# Side-chain edits in a nanobody designed against dynein light chain roadblock-type 2

The starting design was a nanobody (VHH) modelled against dynein light chain roadblock-type 2 from Lepeophtheirus salmonis. Structures and binding outcomes alike are computer predictions, not measurements. Both chains are numbered sequentially, without antibody conventions.

Target: MLVEEMEEKFKRIVSHTRNEDVLGGLIIDEEGSVIKSTLDNKLTETYADFIAELVSNARKLFRNLDDDVTFFRYTTKKFNVMIALDKSFLFVVLTSSYLASNVN

Starting design: QVQLVESGGGLVQPGGSLRLSCAASGFTIGDAPTNWYRQVPGQGLEWVTSILIDGSTYYADSVKGRFTVSRDNPKSTVSLQMNSLKPEDTGVYYCMAVLNVASLDKHWGQGTQVTVSS

The predicted pose of the binder on its target:
Amino acid sequence: MLVEEMEEKFKRIVSHTRNEDVLGGLIIDEEGSVIKSTLDNKLTETYADFIAELVSNARKLFRNLDDDVTFFRYTTKKFNVMIALDKSFLFVVLTSSYLASNVN
Amino acid sequence: QVQLVESGGGLVQPGGSLRLSCAASGFTIGDAPTNWYRQVPGQGLEWVTSILIDGSTYYADSVKGRFTVSRDNPKSTVSLQMNSLKPEDTGVYYCMAVLNVASLDKHWGQGTQVTVSS
């Protein structure tokens, strides 16, 4: 994976943030092994394990329909998570809604 | 004591340039994702650019190619170089750093006014 290719894919994901605070991101393989992360170690390990399992389950569903997942997004109380699937890698961007935050 | 202070705003004519600075104290700027936002009159808060812990940078489409974000860890600052300014860039520019992503420990500066007008 070239550094330039990785940066371009993160840039594409960030363009979908919809007025959100960009917190960081990570790249993992299909097994959940961390390739690169801008998050702290604890958060990286937690998200890598969860996302690899989530993506694996999502792929099983759509492969039964002769289809495949290329991108999805989910929202929790704290975070928005965007996941782009490209080749054998998962590109993950973590954001939060700044609409709930005040400036100072 | 954690603090962020923006500076460098002002009045500039269209096509001009400004350099904003966000000075951090009380934490290590290189350990925190840092974002620039702007409050445009009549619109909500708009994300402008981010610089992440690994030094990677990202830009909103409306500023791409005109704005450059950078970080100087020894000086504990994040800077925003704004070139080819347009009237629609007018607004209050805020920097925000996330000291702890898991807890959403966000710290905002007070903002600096940028006005692009003939």

The binder lay across the target strand running from D21 to G24, with framework Y37 and CDR3 K106 both engaging target D21. CDR2 reached target K36, T38 and the helix bearing F10, while CDR3 met target L23, L43, K78 and F79.

## 1. A102E

Binder A102, in CDR3, rested against target L43 and hydrogen-bonded through its backbone to K78. Glutamate here was predicted to be roughly neutral, and the starting design remained the running best. The variant had no reliable pose to explain this.

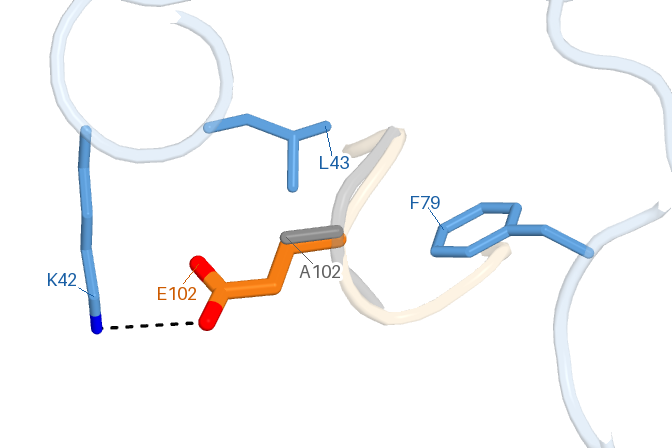
A102E near target K42, L43 and F79, with the old side chain gray, the new one orange and target residues blue. Dashes in these pictures mark polar contacts in a single prediction; some don't hold up in repeat predictions, and the text doesn't count them.

## 2. D54S and Y58W

In CDR2, D54 formed a salt bridge with target K36, and Y58 lay against target F10, K11 and V14. The pair came out behind in the prediction, without a dependable pose. Either the lost charge or the larger ring could have been responsible.

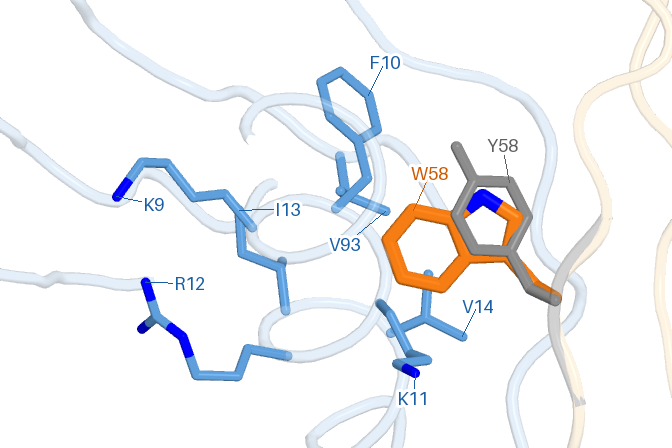
Y58W laid onto the earlier pose, near target F10, K11 and V14.

## 3. N35S

CDR1 residue N35 only grazed target V22. Serine was predicted to be strongly beneficial, and this design became the running best. S35 itself made little contact, but binder Y37 and S50 gained hydrogen bonds to the backbone of target D21 and V22, respectively. The smaller side chain probably let its neighbours settle against the strand.

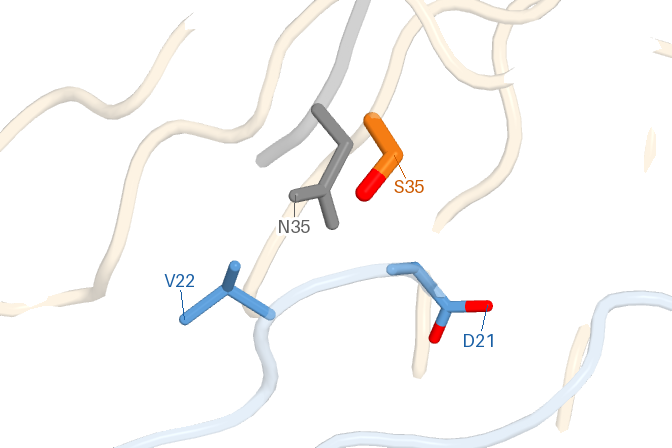
N35S beside target D21 and V22.

## 4. P33D and D54N

P33, in CDR1, sat against target L23, while binder D54 paired with target K36. This design fell far behind in the prediction and could not be placed reliably. A charge beside leucine and a missing salt bridge were both plausible costs.

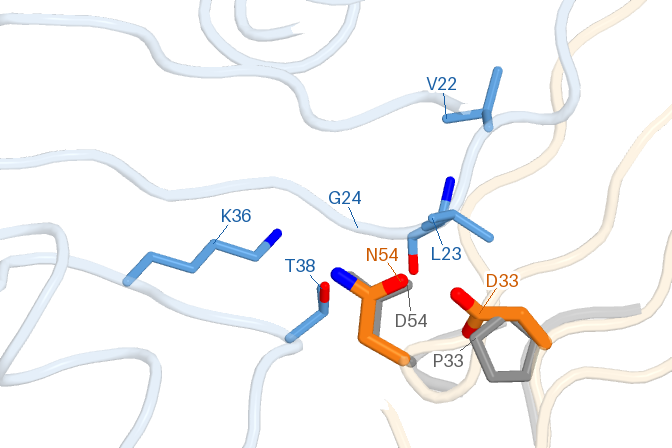
P33D and D54N laid onto the earlier pose, near target L23, K36 and T38.

## 5. L52I

L52, in CDR2, covered target V22, L23 and G24. Isoleucine came out ahead in the prediction and joined S35 in the running best. It kept those contacts and added target T38, suggesting that branching nearer the backbone fitted this surface better.

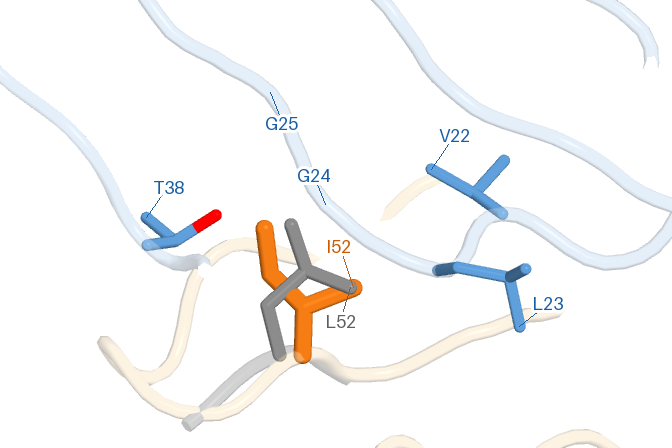
L52I against target V22, L23, G24 and T38.

## 6. S50Y and S103Q

S50, in CDR2, hydrogen-bonded to the backbone of target V22, whereas S103, in CDR3, merely brushed target K78 and N102. Together the edits were predicted to be highly deleterious, and no credible pose emerged. Tyrosine may have crowded the strand, although neither edit was tested alone.

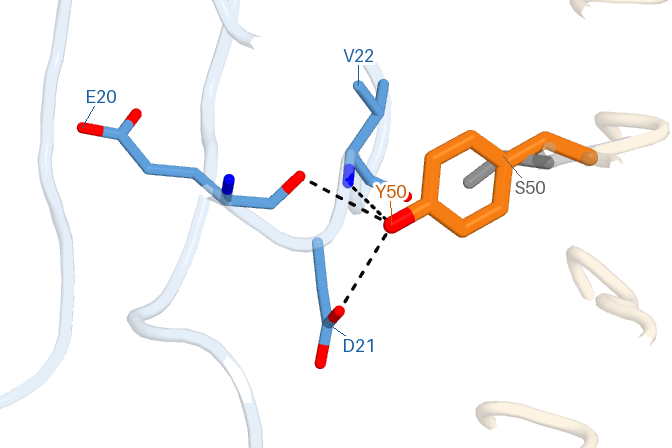
S50Y near target E20, D21 and V22.

## 7. V98L

V98, in CDR3, leaned on target L23. The prediction put leucine far behind. It still touched L23, and binder S35, W47 and S50 gained hydrogen bonds to target D21. However, binder Y37 lost its bond to the D21 backbone, and binder L45 lost its bond to target N19 and its packing on Y98. The longer side chain apparently disturbed the framework's seating.

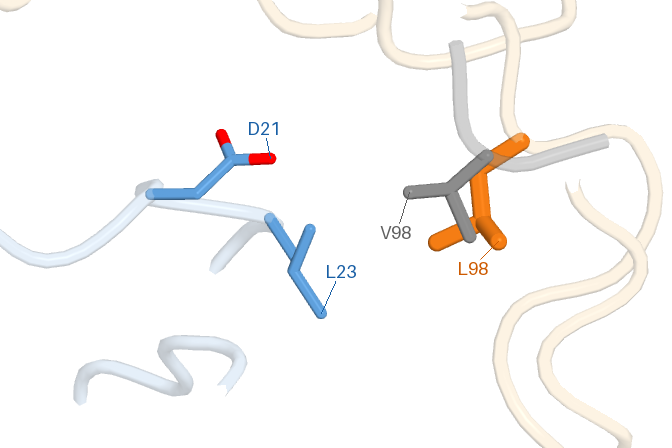
V98L beside target D21 and L23.

## 8. I53L and L104N

I53, in CDR2, touched target T38, and L104, in CDR3, nestled among target K78, F79, S96, A100 and S101. The pair was predicted to be beneficial, and both edits entered the running best. N104 hydrogen-bonded to the K78 backbone and stayed against F79, while L53 only skimmed T38 and binder K106 lost a bond to target S97. The new polar contact may have outweighed these losses, but the edits were never separated.

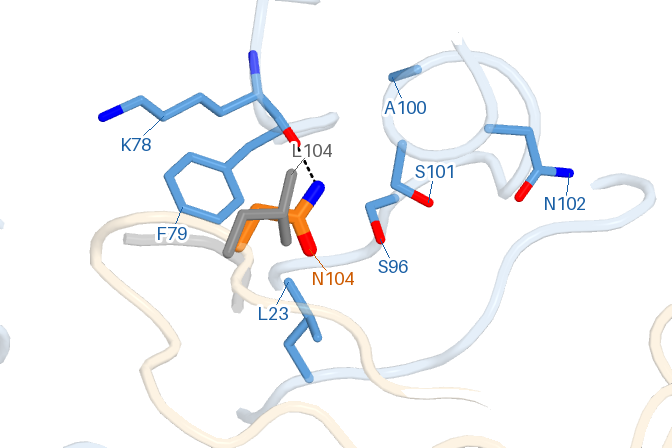
L104N among target K78, F79, S96, A100 and S101.

## 9. Y58V and V101D

Binder Y58 covered target F10, K11, V14 and V22, and V101, in CDR3, met target L23 and L43. The predicted effect was strongly deleterious, with no trustworthy pose. Shrinking the first and charging the second could each have spoiled nonpolar packing.

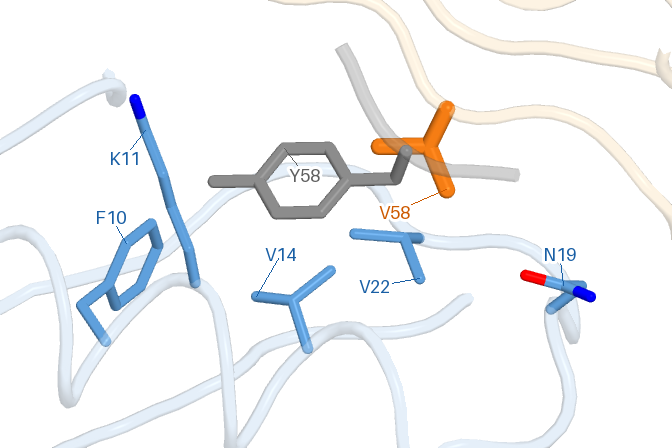
Y58V near target F10, K11, V14 and V22.

## 10. Y58H

Binder Y58, spanning target F10, K11, V14 and V22, was here edited alone. Histidine came out far behind in the prediction. It retained V14 and V22 but lost F10 and K11, probably because its smaller ring could not reach across the helix.

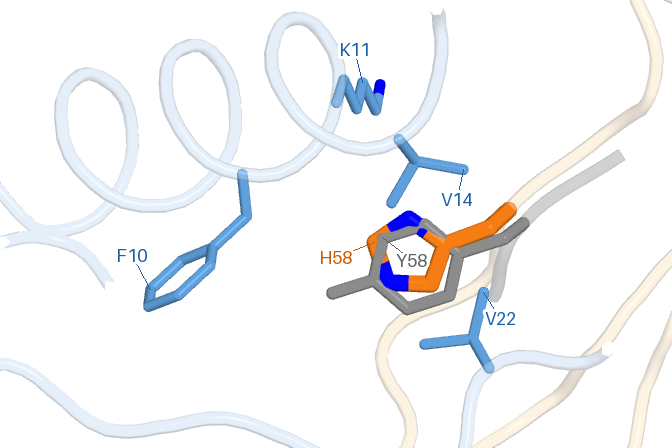
Y58H with target F10, K11, V14 and V22.

## 11. S103Y

Binder S103 made only glancing contact with target K78. Tyrosine was predicted to be about neutral and was not retained. Its contact was equally slight, suggesting that the side chain faced mostly away from the target.

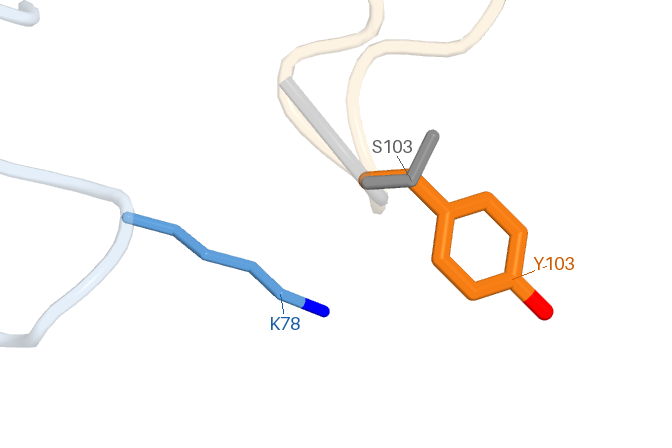
S103Y near target K78.

## 12. Y58L

Leucine replaced the binder tyrosine lying on target F10, K11, V14 and V22. A large deleterious effect was predicted, and the pose was uncertain. Hydrophobicity alone seemed insufficient without tyrosine's length and flat ring.

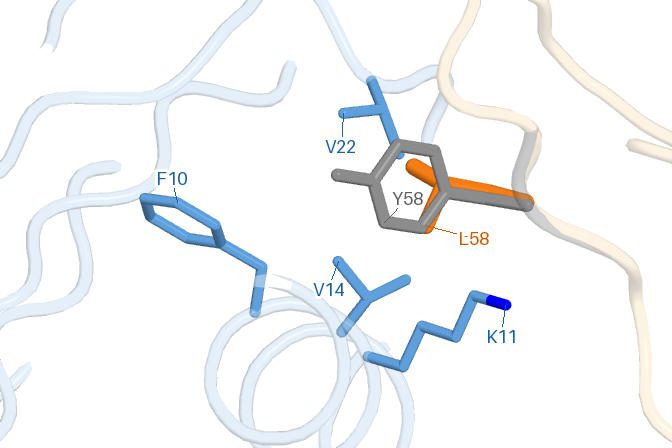
Y58L laid onto the earlier pose, near target F10, K11, V14 and V22.

## 13. S103P

Proline replaced binder S103, at the fringe of target K78. The design finished far behind in the prediction, with no settled pose. Since tyrosine was tolerated, proline's restricted backbone may have distorted the loop between A102 and N104, both of which had bonded to K78.

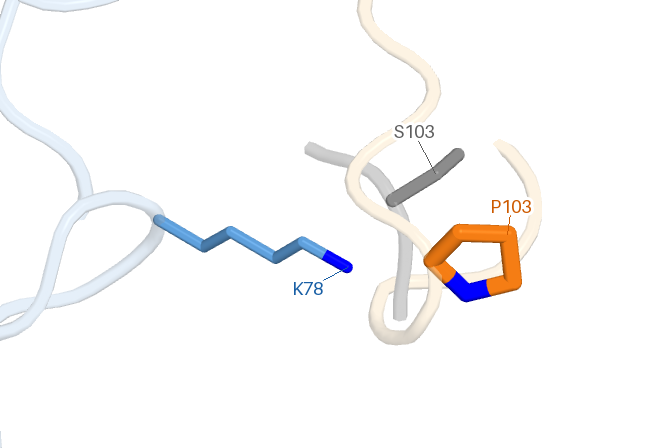
S103P near target K78.

## 14. S35N and I52L

These edits restored the starting residues at binder S35, which grazed target D21, and I52, which lay on target V22, G24 and T38. The reversal was predicted to be strongly deleterious and gave no dependable pose. This agreed with the separate gains in designs 3 and 5.

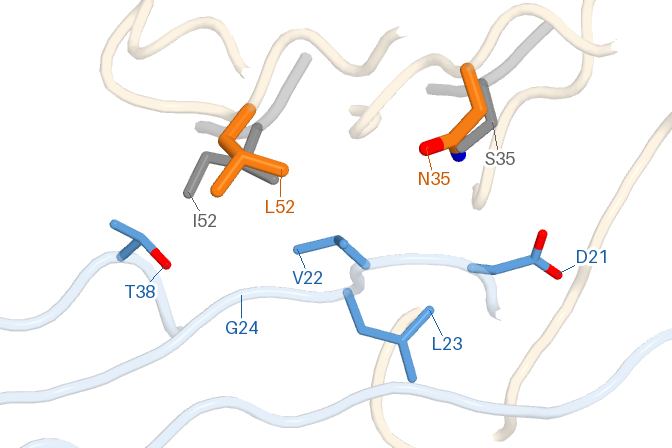
S35N and I52L near target D21, V22, G24 and T38.

## 15. P33L and A102Q

Binder P33 contacted target L23, and the backbone of binder A102 bonded to target K78. In the prediction, the pair trailed by a wide margin, and its placement was unreliable. Glutamate at 102 had been neutral earlier, which tentatively pointed to the loss of proline's rigidity.

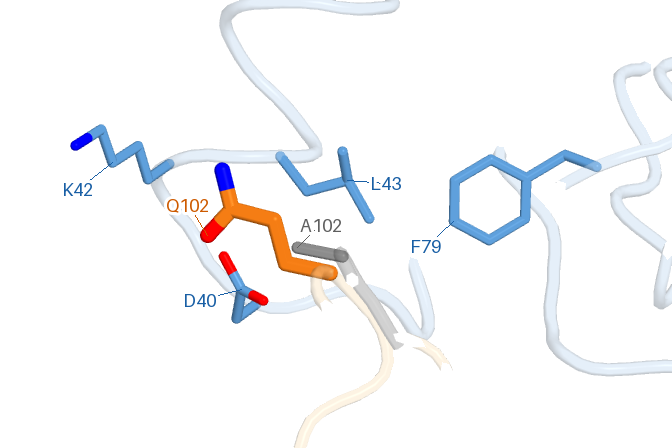
A102Q near target D40, K42, L43 and F79.

## 16. V101A and A102L

Binder V101 bridged target L23 and L43, next to the bond from binder A102 to target K78. These edits were predicted to be highly deleterious, leaving the pose unresolved. Alanine may have underfilled the space between the leucines, though a cost from L102 could not be excluded.

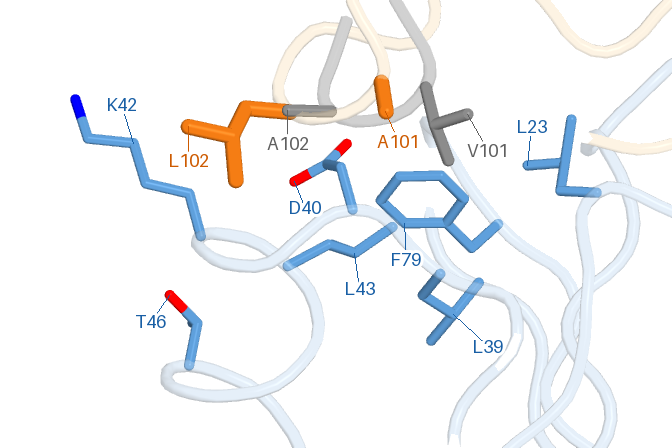
V101A and A102L near target L23, L43 and F79.

## 17. S35W and Y58M

Binder S35 lay just beside target D21, and Y58 covered target F10, K11, V14 and V22. The design came out far behind in the prediction, without a convincing pose. Crowding at 35 and loss of the ring at 58 were both possible causes.

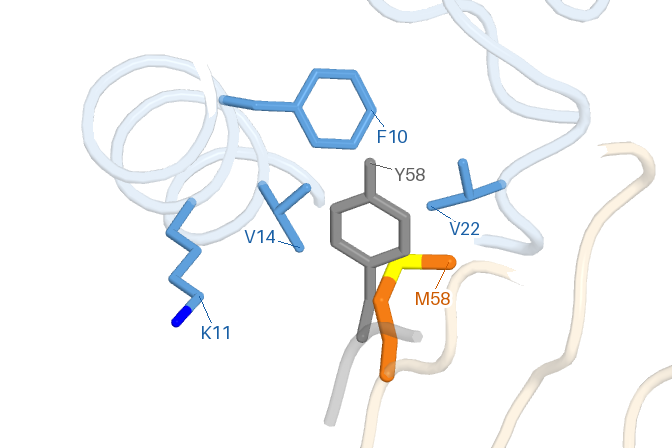
Y58M near target F10, K11, V14 and V22.

## 18. S35Q and N104E

Binder S35 lightly touched target D21, while N104 bonded to the backbone of target K78 and rested on F79. The prediction placed this pair far behind. Q35 hydrogen-bonded to target D21, V22 and S96, but the pose shifted and E104 kept no steady contact. Binder Y37 lost its bond to the D21 backbone, and L45 and W47 lost theirs to target N19. The new bonds apparently did not compensate for the displaced framework.

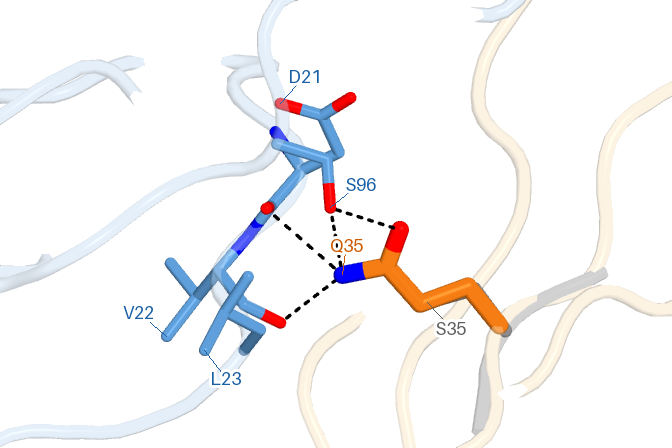
S35Q near target D21, V22 and S96, with the old binder laid onto the new pose.

## The overall best design

Design 8, carrying N35S, L52I, I53L and L104N, was the overall best. It was predicted to be far ahead of the start, with a confidently modelled interface.

Final design: QVQLVESGGGLVQPGGSLRLSCAASGFTIGDAPTSWYRQVPGQGLEWVTSIILDGSTYYADSVKGRFTVSRDNPKSTVSLQMNSLKPEDTGVYYCMAVLNVASNDKHWGQGTQVTVSS

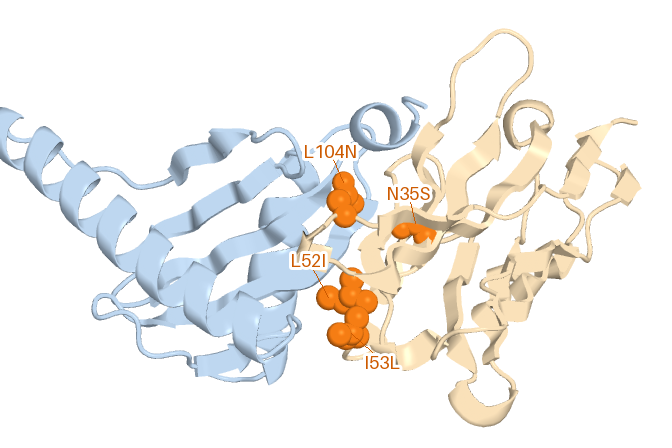
The final complex, with the target pale blue, the binder pale orange and side chains that differ from the start as orange spheres.

## What the target wants from a binder

The predictions favored a close fit along target N19 to G24. Binder Y37, L45, W47 and S50 supplied hydrogen bonds there, and K106 formed a salt bridge with D21. A small serine at 35 appeared to permit this fit, while compact nonpolar P33, I52, V98 and V101 covered the strand around target L23.

On the flanks, the predictions favored tyrosine at 58 against the target's F10 helix. Paired edits gave weaker support for an acid at 54 facing target K36, and for asparagine at 104, alongside L53, to bond with the backbone of target K78.

They disfavored larger residues at 35 and 98, probably bulk at 50, the tested replacements of Y58, and proline at 103. Extra hydrogen bonds to target D21 brought no predicted benefit when the framework lost its own.